Interviewer: What is the target?

Designer: A MarR-family DNA-binding transcriptional regulator from Bacteroidota, possibly just one domain of it.

Interviewer: The binder is a nanobody, numbered sequentially like the target.

The target sequence is: MSEDFLIEMGYAGLTGRLKRLSDAFMYQTRDFYREHDSEIEPNWHMIFLLLQKNETMTVTEIADALQLSHPAIVKLINKMKKRGYINSNLDPKDNRRYNLVLSQKAKKELPVLEAYWEAGNKALEEMLEHNTLLLEQLEQLEARMAEADFKTRMDKLLINE

The starting design is: QVQLQESGGGLVQAGGSLRLSCAASGRTLDDFIVGWFRQAPGTEREFVAAIVWIIDRTYYADSVKGRFTISIDKAKNTVYLQMNSLKPEDTAVYYCAALDLSIKRGRYAYWGQGTQVTVSS

The two are predicted to dock like this:
């Protein structure tokens, strides 16, 4: 008998379990950073990787790459700029376009940050027993949501025969 | 608990090359990040390059990317900085530093004494 009601509920508990896991990973990762004297936030990780890979990007390009809203990315970028991890430069070809780059502070810290992120990757691989089943199921769910979003699917199921 | 000794500095003409060495003793560098930093008179010490032993990855400041190469000889417990296409702006005291990943404080705590690099114009 499970002591966890969300598990007992099957599909009815699924979205709750996903949120609970996401929140747990965010909180535990932030705890890890603070214990290691790092001021970064867990949700900055992908932005660091994008700017390292592409050297310069706009907010729109970052939002597209992460499939997140423009306002959500602006908020993250502004926090990272305030802490000195990102610099912005006005595009010489378009005075309304800002190009974002990693700062020298960020580049100095990247060796230690990537060591932390690699430890996190390996911890997750171990927790999943080195299989890809969860990744495959996430990919399938994401593909189905792209075909028709959750609201649309709910609406169809409420239609009278 | 780890001691670092730099060598290989000197005087070189602009456009020339030097190779700096950082020999470590006391402990192997397998749990460390090893970085090179430099400081010119009247300036703050700045990051140059780093290598993370366990993931075999290298990192470079923008000012040296494409010209400098950091590497490690694991058997000799030694990190190298190959400096090519040197410019007068590269003139500084170069420091090797190590960060111990096995402890919870992620800062460079072990420093060598430094080696002078002078690039004449």
């Amino acid at each position: 008998m499970s002591e966890d009601f969300l598990i007992e509920m099957g599909y009815a508990g699924l979205t709750g379990r996903l949120k609970r896991l996401s929140d747990a990973f965010m909180y535990q990762t932030r705890d890890f950073y603070r214990e290691h004297d790092s001021e970064i936030e867990p949700n900055w990780h992908m932005i660091f990787l994008l700017l390292q890979k592409n050297e310069t990007m706009t907010v729109t390009e970052i939002a597209d790459a992460l499939q997140l809203s423009h306002p959500a990315i602006v908020k993250l970028i502004n926090k990272m700029k305030k802490r000195g991890y990102i610099n912005s430069n006005l595009d010489p070809k378009d005075n309304r376009r800002y190009n974002l780059v990693l700062s020298q502070k960020a580049k100095k810290e990247l060796p230690v940050l990537e060591a932390y992120w690699e430890a996190g990757n390996k911890a997750l691989e171990e927790m999943l027993e080195h299989n890809t089943l969860l990744l495959e199921q996430l990919e399938q769910l994401e593909a189905r949501m792209a075909e028709a979003d959750f609201k649309t699917r709910m609406d169809k199921l409420l239609i009278n025969e | 608990q780890v001691q670092l000794q730099e060598s290989g500095g000197g005087l070189v003409q602009a456009g020339g090359s030097l190779r700096l060495s950082c020999a470590a003793s006391g402990r192997t560098l397998d749990d460390f990040i090893v970085g090179w930093f430099r400081q010119a008179p009247g300036t703050e010490r700045e990051f140059v390059a780093a290598i993370v032993w366990i993931i075999d990855r290298t990192y470079y400041a923008d000012s040296v990317k494409g010209r400098f190469t950091i590497s490690i000889d694991k058997a000799k417990n030694t990190v190298y900085l190959q400096m090519n296409s040197l410019k007068p702006e590269d003139t500084a005291v170069y420091y090797c530093a190590a960060l111990d990943l096995s402890i919870k404080r992620g800062r460079y705590a072990y420093w060598g004494q430094g080696t002078q690099v002078t690039v004449s114009s």

Where is the site?

Designer: On a mostly helical surface that includes the target's stretch from Gln104 to Glu118 and the region from Glu35 to Ser38. The complexes are computer models, and every outcome is a prediction drawn from them rather than a measurement. The starting design has no reliable placement on the target. Each trial is compared with the template, meaning the best design so far.

Interviewer: What does I33T, in the binder's CDR1, do?

Designer: It is predicted to be harmful. Threonine keeps isoleucine's branching but is smaller and more polar. Neither version docks convincingly, so there are no contacts to explain the decline. Ile33 stays.

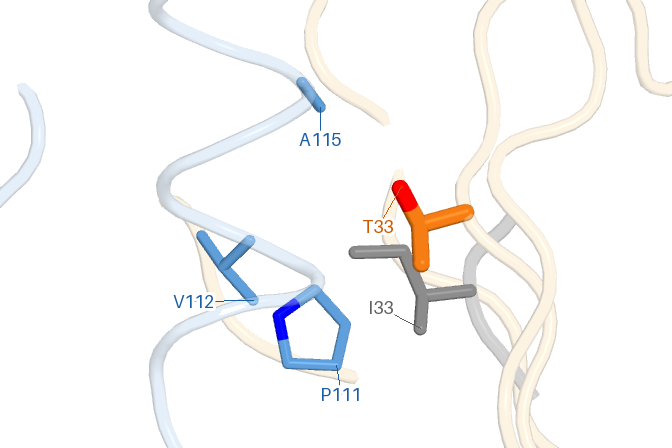
I33T near target Pro111, Val112 and Ala115, with the old side chain gray, the new one orange and target residues blue. Dashes in these pictures mark polar contacts in a single prediction; the text goes by what most predictions agree on, which may be fewer bonds.

Interviewer: And L99M, in CDR3?

Designer: The prediction is that it is harmful. A branched hydrophobic side chain becomes a longer, more flexible one, but the binder's position is still uncertain and the cause is unclear. The template keeps Leu99.

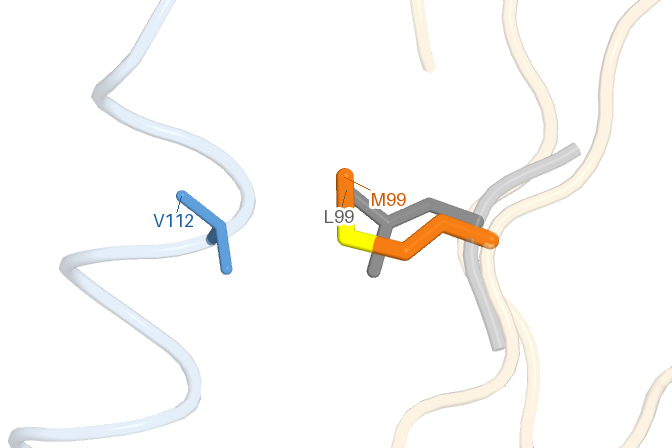
L99M beside target Val112.

Interviewer: What about R57K+Y59F, both in CDR2?

Designer: Together they are predicted to be helpful. The previously unplaced binder now has a defined position. Its Lys57 rests against target Glu114 and forms a salt bridge with it, while its Phe59 lies against target Leu110, Pro111 and Glu114. Dropping tyrosine's hydroxyl may suit that largely nonpolar patch, but neither replacement can be credited alone. Both enter the template.

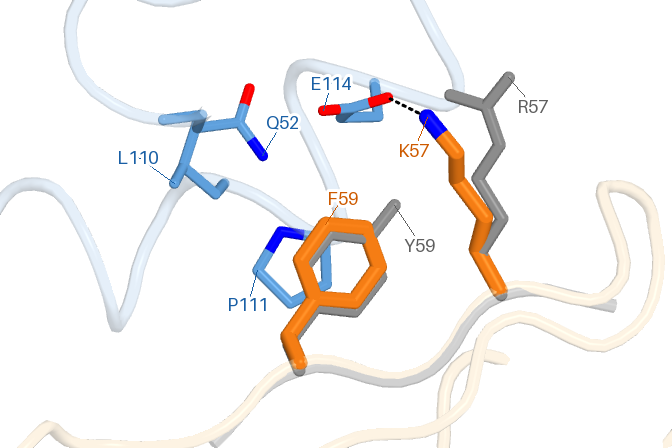
R57K+Y59F with target Gln52, Leu110, Pro111 and Glu114.

Interviewer: How does G106I, in CDR3, fare?

Designer: On this template it is predicted to be harmful. The binder's Gly106 has no consistent contact with the target, and with isoleucine the whole placement becomes uncertain. Perhaps the loop, with its present neighbors, cannot accommodate the branched side chain. Glycine is retained.

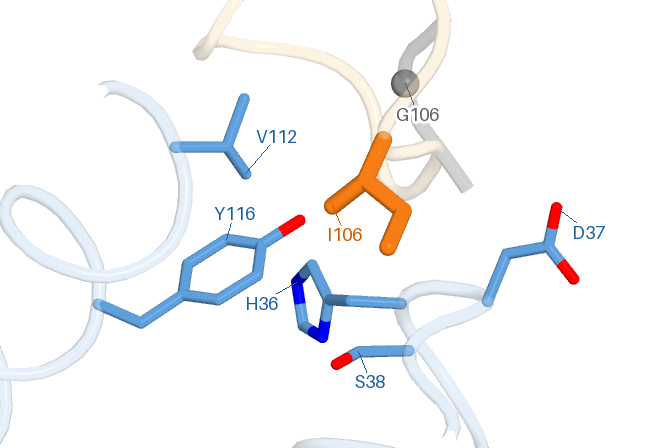
G106I laid onto the earlier design's pose, near target His36, Asp37, Ser38, Val112 and Tyr116.

Interviewer: What happens with I33V?

Designer: That replacement is predicted to be helpful and is carried forward. Valine touches target Pro111 and Val112, just as isoleucine does, so the contacts alone don't explain the gain. It may fit more comfortably with one carbon fewer while staying nonpolar, unlike the similarly shaped threonine.

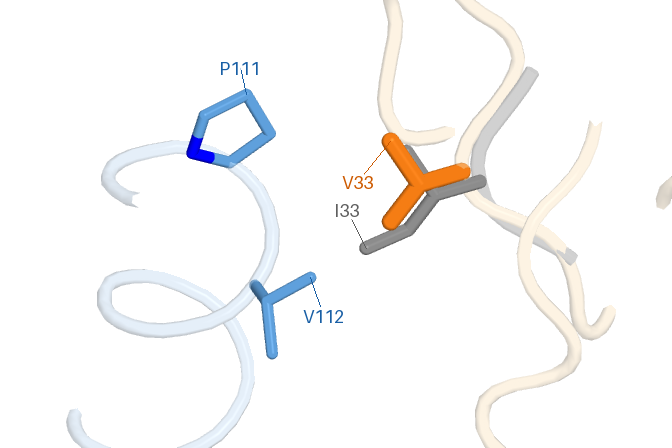
I33V with target Pro111 and Val112.

Interviewer: And V33A+I55L, spanning CDR1 and CDR2?

Designer: The pair is predicted to be harmful. The binder's Ala33 only grazes target Pro111 and loses Val112. Its Leu55 meets target Glu114 and Glu118 as isoleucine does, and its Lys57 gains close contact with Glu114. Alanine may be too small to fill the space, though this trial cannot separate the replacements. Neither is kept.

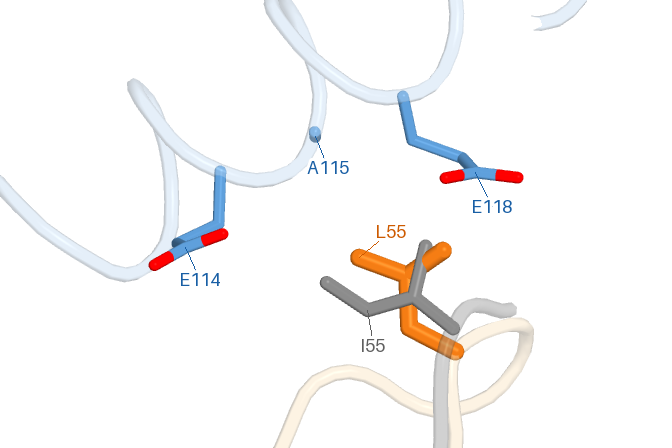
I55L with target Glu114, Ala115 and Glu118.

Interviewer: What does F59H do?

Designer: It is predicted to be very harmful. The binder's Phe59 covers target Leu110, Pro111 and Glu114, whereas the histidine variant has no dependable placement. Histidine is also a flat ring, but smaller and more polar, which probably suits the leucine and proline poorly. Phe59 remains.

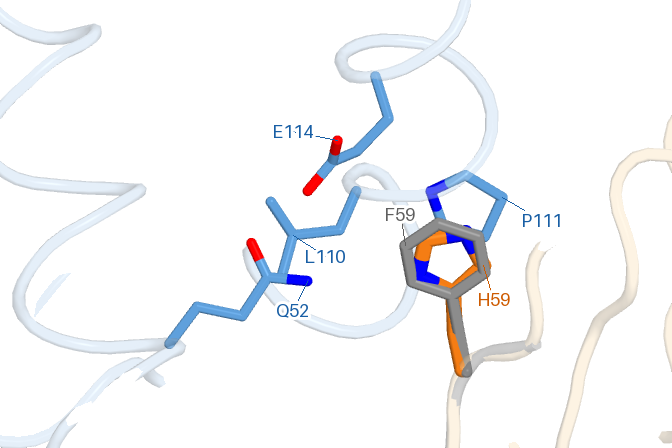
F59H laid onto the earlier design's pose, with target Gln52, Leu110, Pro111 and Glu114.

Interviewer: And F59G?

Designer: Severely harmful, according to the prediction. Glycine leaves no side chain to cover that target patch and loosens the binder's backbone. The model no longer settles on a binding arrangement, and the template is unchanged.

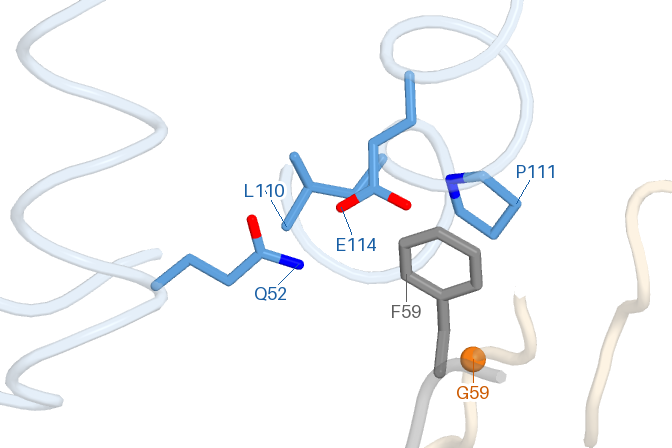
F59G with target Gln52, Leu110, Pro111 and Glu114.

Interviewer: What comes of R105S, in CDR3?

Designer: The models predict it to be helpful, so Ser105 joins the template. The binder gives up Arg105's salt bridge with target Asp37, and serine merely brushes target His36, Asp37 and Tyr116. However, binder Gly106 gains a backbone-to-backbone hydrogen bond with target His36, framework Phe47 reaches target Pro111, and Lys57 settles against target Glu114. The smaller residue may let the binder seat better, outweighing the lost charge pair.

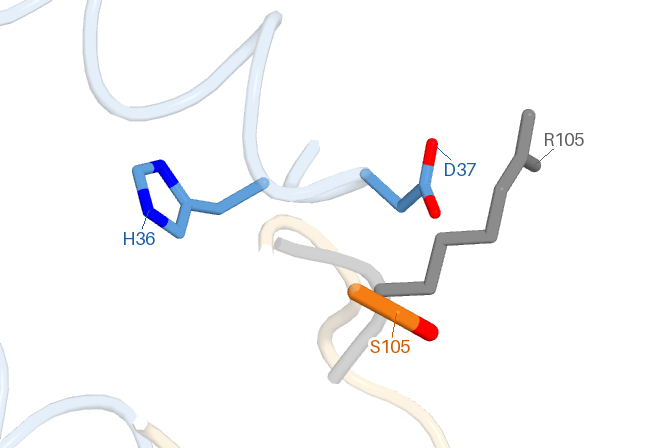
R105S with target His36 and Asp37.

Interviewer: How about G106K?

Designer: It is predicted to be strongly harmful. In place of glycine's backbone bond to target His36, lysine hydrogen-bonds to the backbone of target Asp37, leans on Asp37 and Ser38, and forms a salt bridge with Glu109. Meanwhile, binder Phe47 loses target Lys107 and Pro111, and binder Lys104 loses its salt bridge with target Glu35. The attractive local contacts seem to come at the expense of the wider fit. Gly106 stays.

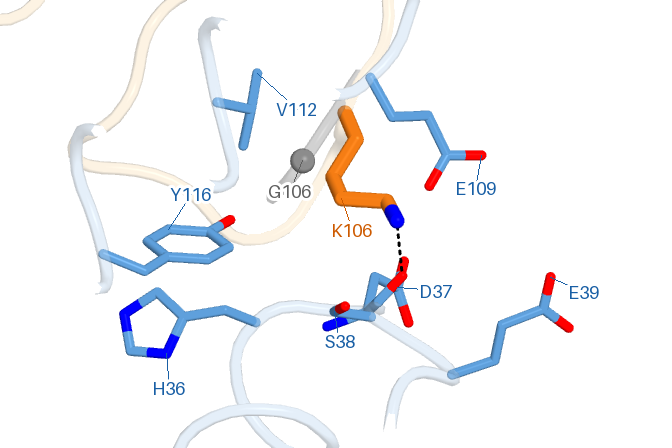
G106K with target His36, Asp37, Ser38, Glu109, Val112 and Tyr116.

Interviewer: And G106I on the current template?

Designer: This time it is predicted to be helpful, and it is adopted. Glycine's backbone bond to target His36 gives way to isoleucine nestling among target Asp37, Ser38, Glu109, Val112 and Tyr116. Binder Tyr108 also comes to lie against target Lys108 and hydrogen-bonds to its backbone. Unlike lysine, isoleucine engages the hydrophobic valine and tyrosine.

Since the earlier G106I trial, the binder has acquired Val33 and Ser105. Removing the neighboring arginine plausibly makes room, although that effect is not isolated. The same replacement can have opposite effects in different surroundings.

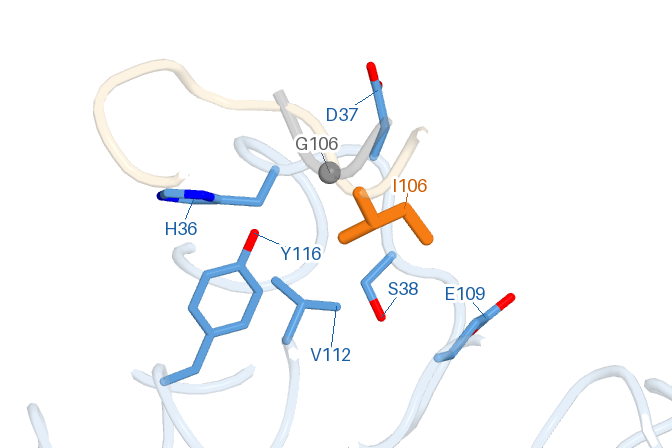
G106I with target His36, Asp37, Ser38, Glu109, Val112 and Tyr116.

Interviewer: What does Y108D, also in CDR3, do?

Designer: The prediction has it as highly harmful. The binder's Tyr108 offers target Lys108 both a broad ring and a hydrogen bond to its backbone, and with aspartate the complex becomes uncertain. A negative charge might seem a natural partner for lysine, but the short side chain probably cannot supply tyrosine's reach or surface. Tyrosine is kept.

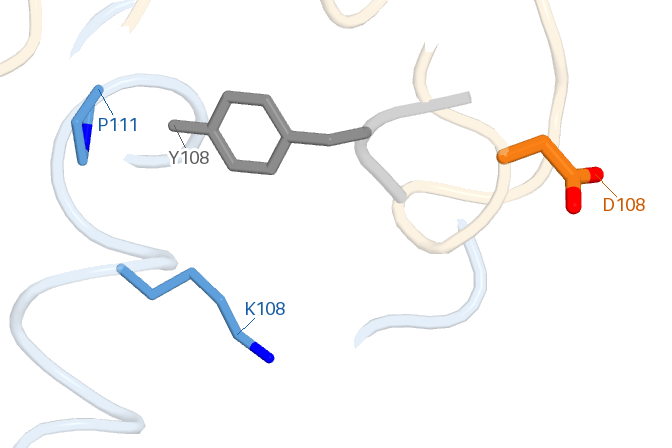
Y108D laid onto the earlier design's pose, with target Lys108 and Pro111.

Interviewer: And I106P+Y108L?

Designer: That combination is predicted to be very harmful and is not adopted. It removes the binder's isoleucine near target Val112 and Tyr116 and its tyrosine at target Lys108, and no trustworthy placement remains. Proline constrains the loop, while leucine has neither ring nor hydroxyl. Either or both could be responsible.

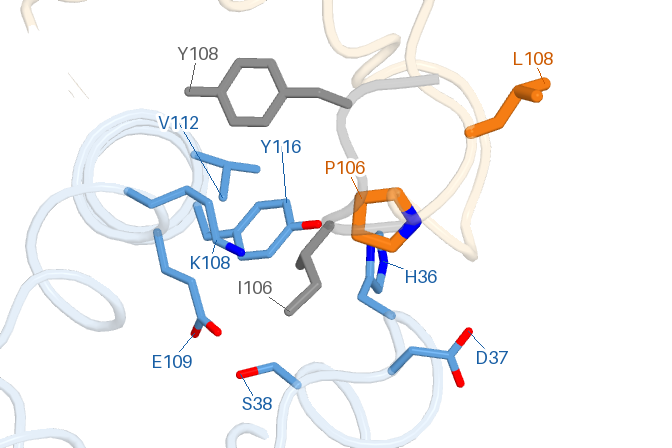
I106P+Y108L laid onto the earlier design's pose, with target Asp37, Ser38, Lys108, Glu109, Val112 and Tyr116.

Interviewer: What about D31N, in CDR1?

Designer: It is predicted to be harmless, leaving the design about level with the template. Neither side chain makes lasting contact with the target, which probably explains why losing the charge matters little. Elsewhere, binder Ile106 trades target Tyr116 for Leu113. The template keeps Asp31.

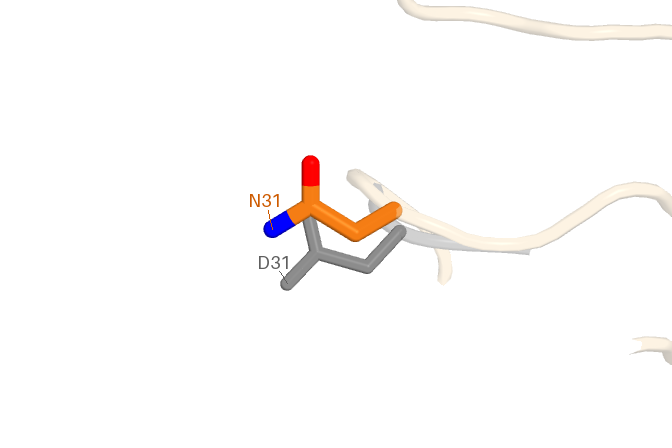
D31N, with no target residue close enough to be drawn.

Interviewer: How does V33T+K104L, in CDR1 and CDR3, turn out?

Designer: The predicted effect is severely harmful, and neither replacement is kept. In the template, binder Val33 meets target Pro111 and Val112, while binder Lys104 lies along target Glu35 and His36 and forms a salt bridge with Glu35. The variant cannot be placed reliably. Threonine brings a hydroxyl to a nonpolar patch, and leucine cannot pair with glutamate, but their separate costs are unknown.

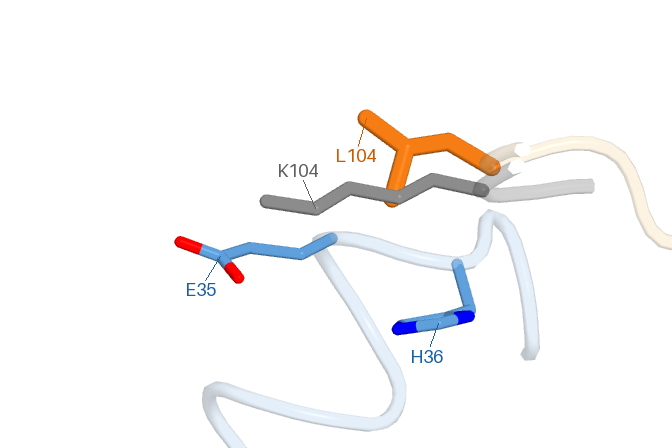
K104L laid onto the earlier design's pose, with target Glu35 and His36.

Interviewer: What happens with F59S?

Designer: Serine is predicted to be very harmful there. Small and polar, it is unlikely to cover target Leu110, Pro111 and Glu114 as the ring does, and the binder loses its defined position. Phe59 stays.

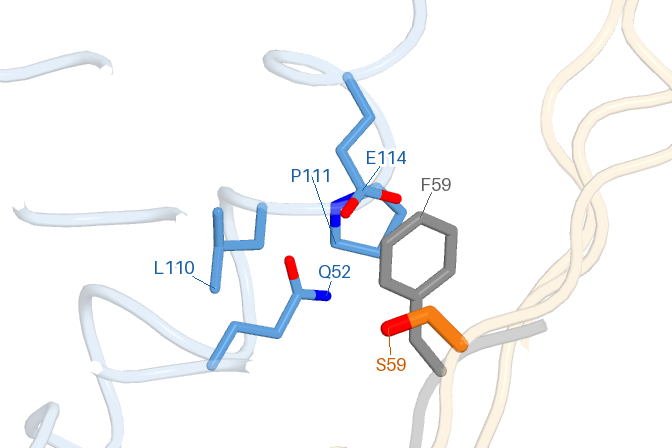
F59S with target Gln52, Leu110, Pro111 and Glu114.

Interviewer: And F59M?

Designer: It too is predicted to be strongly harmful, so phenylalanine remains. Methionine still touches target Pro111 and Glu114 but misses Leu110. Binder Ile55 also loses target Ala115, and framework Asp62 loses its salt bridge with target Lys107. Hydrophobicity alone appears insufficient. Taken with histidine, glycine and serine, this suggests a need for a broad, rigid, nonpolar ring.

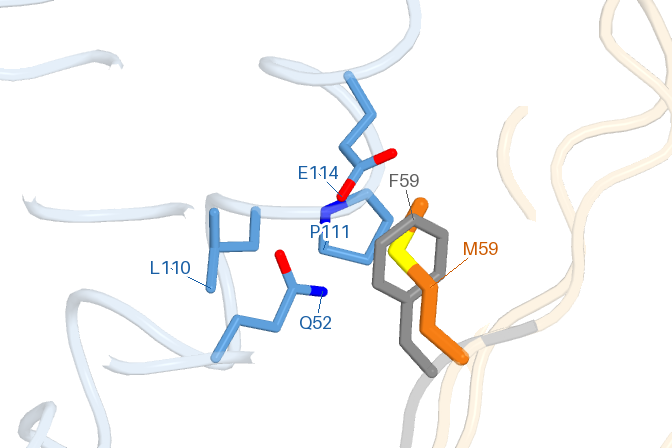
F59M with target Gln52, Leu110, Pro111 and Glu114.

Interviewer: Which design is best overall?

Designer: The one carrying I33V+R57K+Y59F+R105S+G106I. It is predicted to be far better than the start, with a confidently modeled interface.

Its sequence is: QVQLQESGGGLVQAGGSLRLSCAASGRTLDDFVVGWFRQAPGTEREFVAAIVWIIDKTFYADSVKGRFTISIDKAKNTVYLQMNSLKPEDTAVYYCAALDLSIKSIRYAYWGQGTQVTVSS

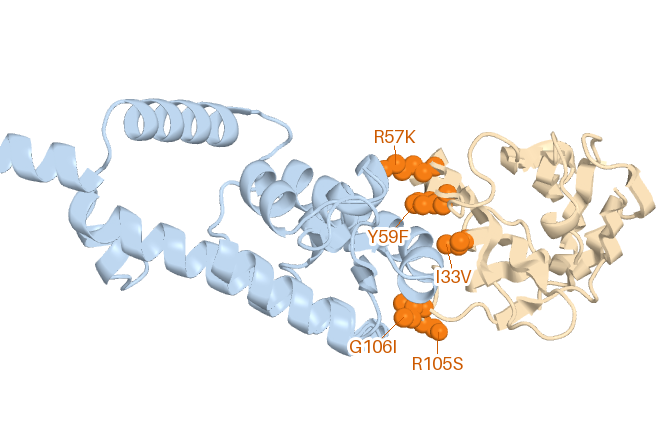
The final complex, with the target pale blue, the binder pale orange and side chains that differ from the start as orange spheres.

Interviewer: So what does this target want from a binder?

Designer: The predictions favor nonpolar coverage of target Pro111 and Val112. Phenylalanine at binder position 59 is the best-supported choice, along with a compact valine at 33. The binder's Phe47, Ala50, Val52, Leu99 and Leu101 complete that cover, and its Ile55 extends it toward target Ala115. In CDR3, they favor a small serine at 105 with isoleucine at 106, and tyrosine at 108 against target Lys108, which framework Phe37 and Phe47 also touch.

Around this core, binder Lys57 pairs with target Glu114, Lys104 with Glu35, Asp62 with Lys107, and Lys65 with Glu55, though none of these bridges is tested in isolation.

The predictions disfavor small, polar or flexible substitutes at binder position 59, threonine at 33, methionine at 99, lysine at 106 and aspartate at 108. They also caution against prizing a salt bridge for its own sake, since a charge pair at 105 or 106 can accompany a poorer overall fit.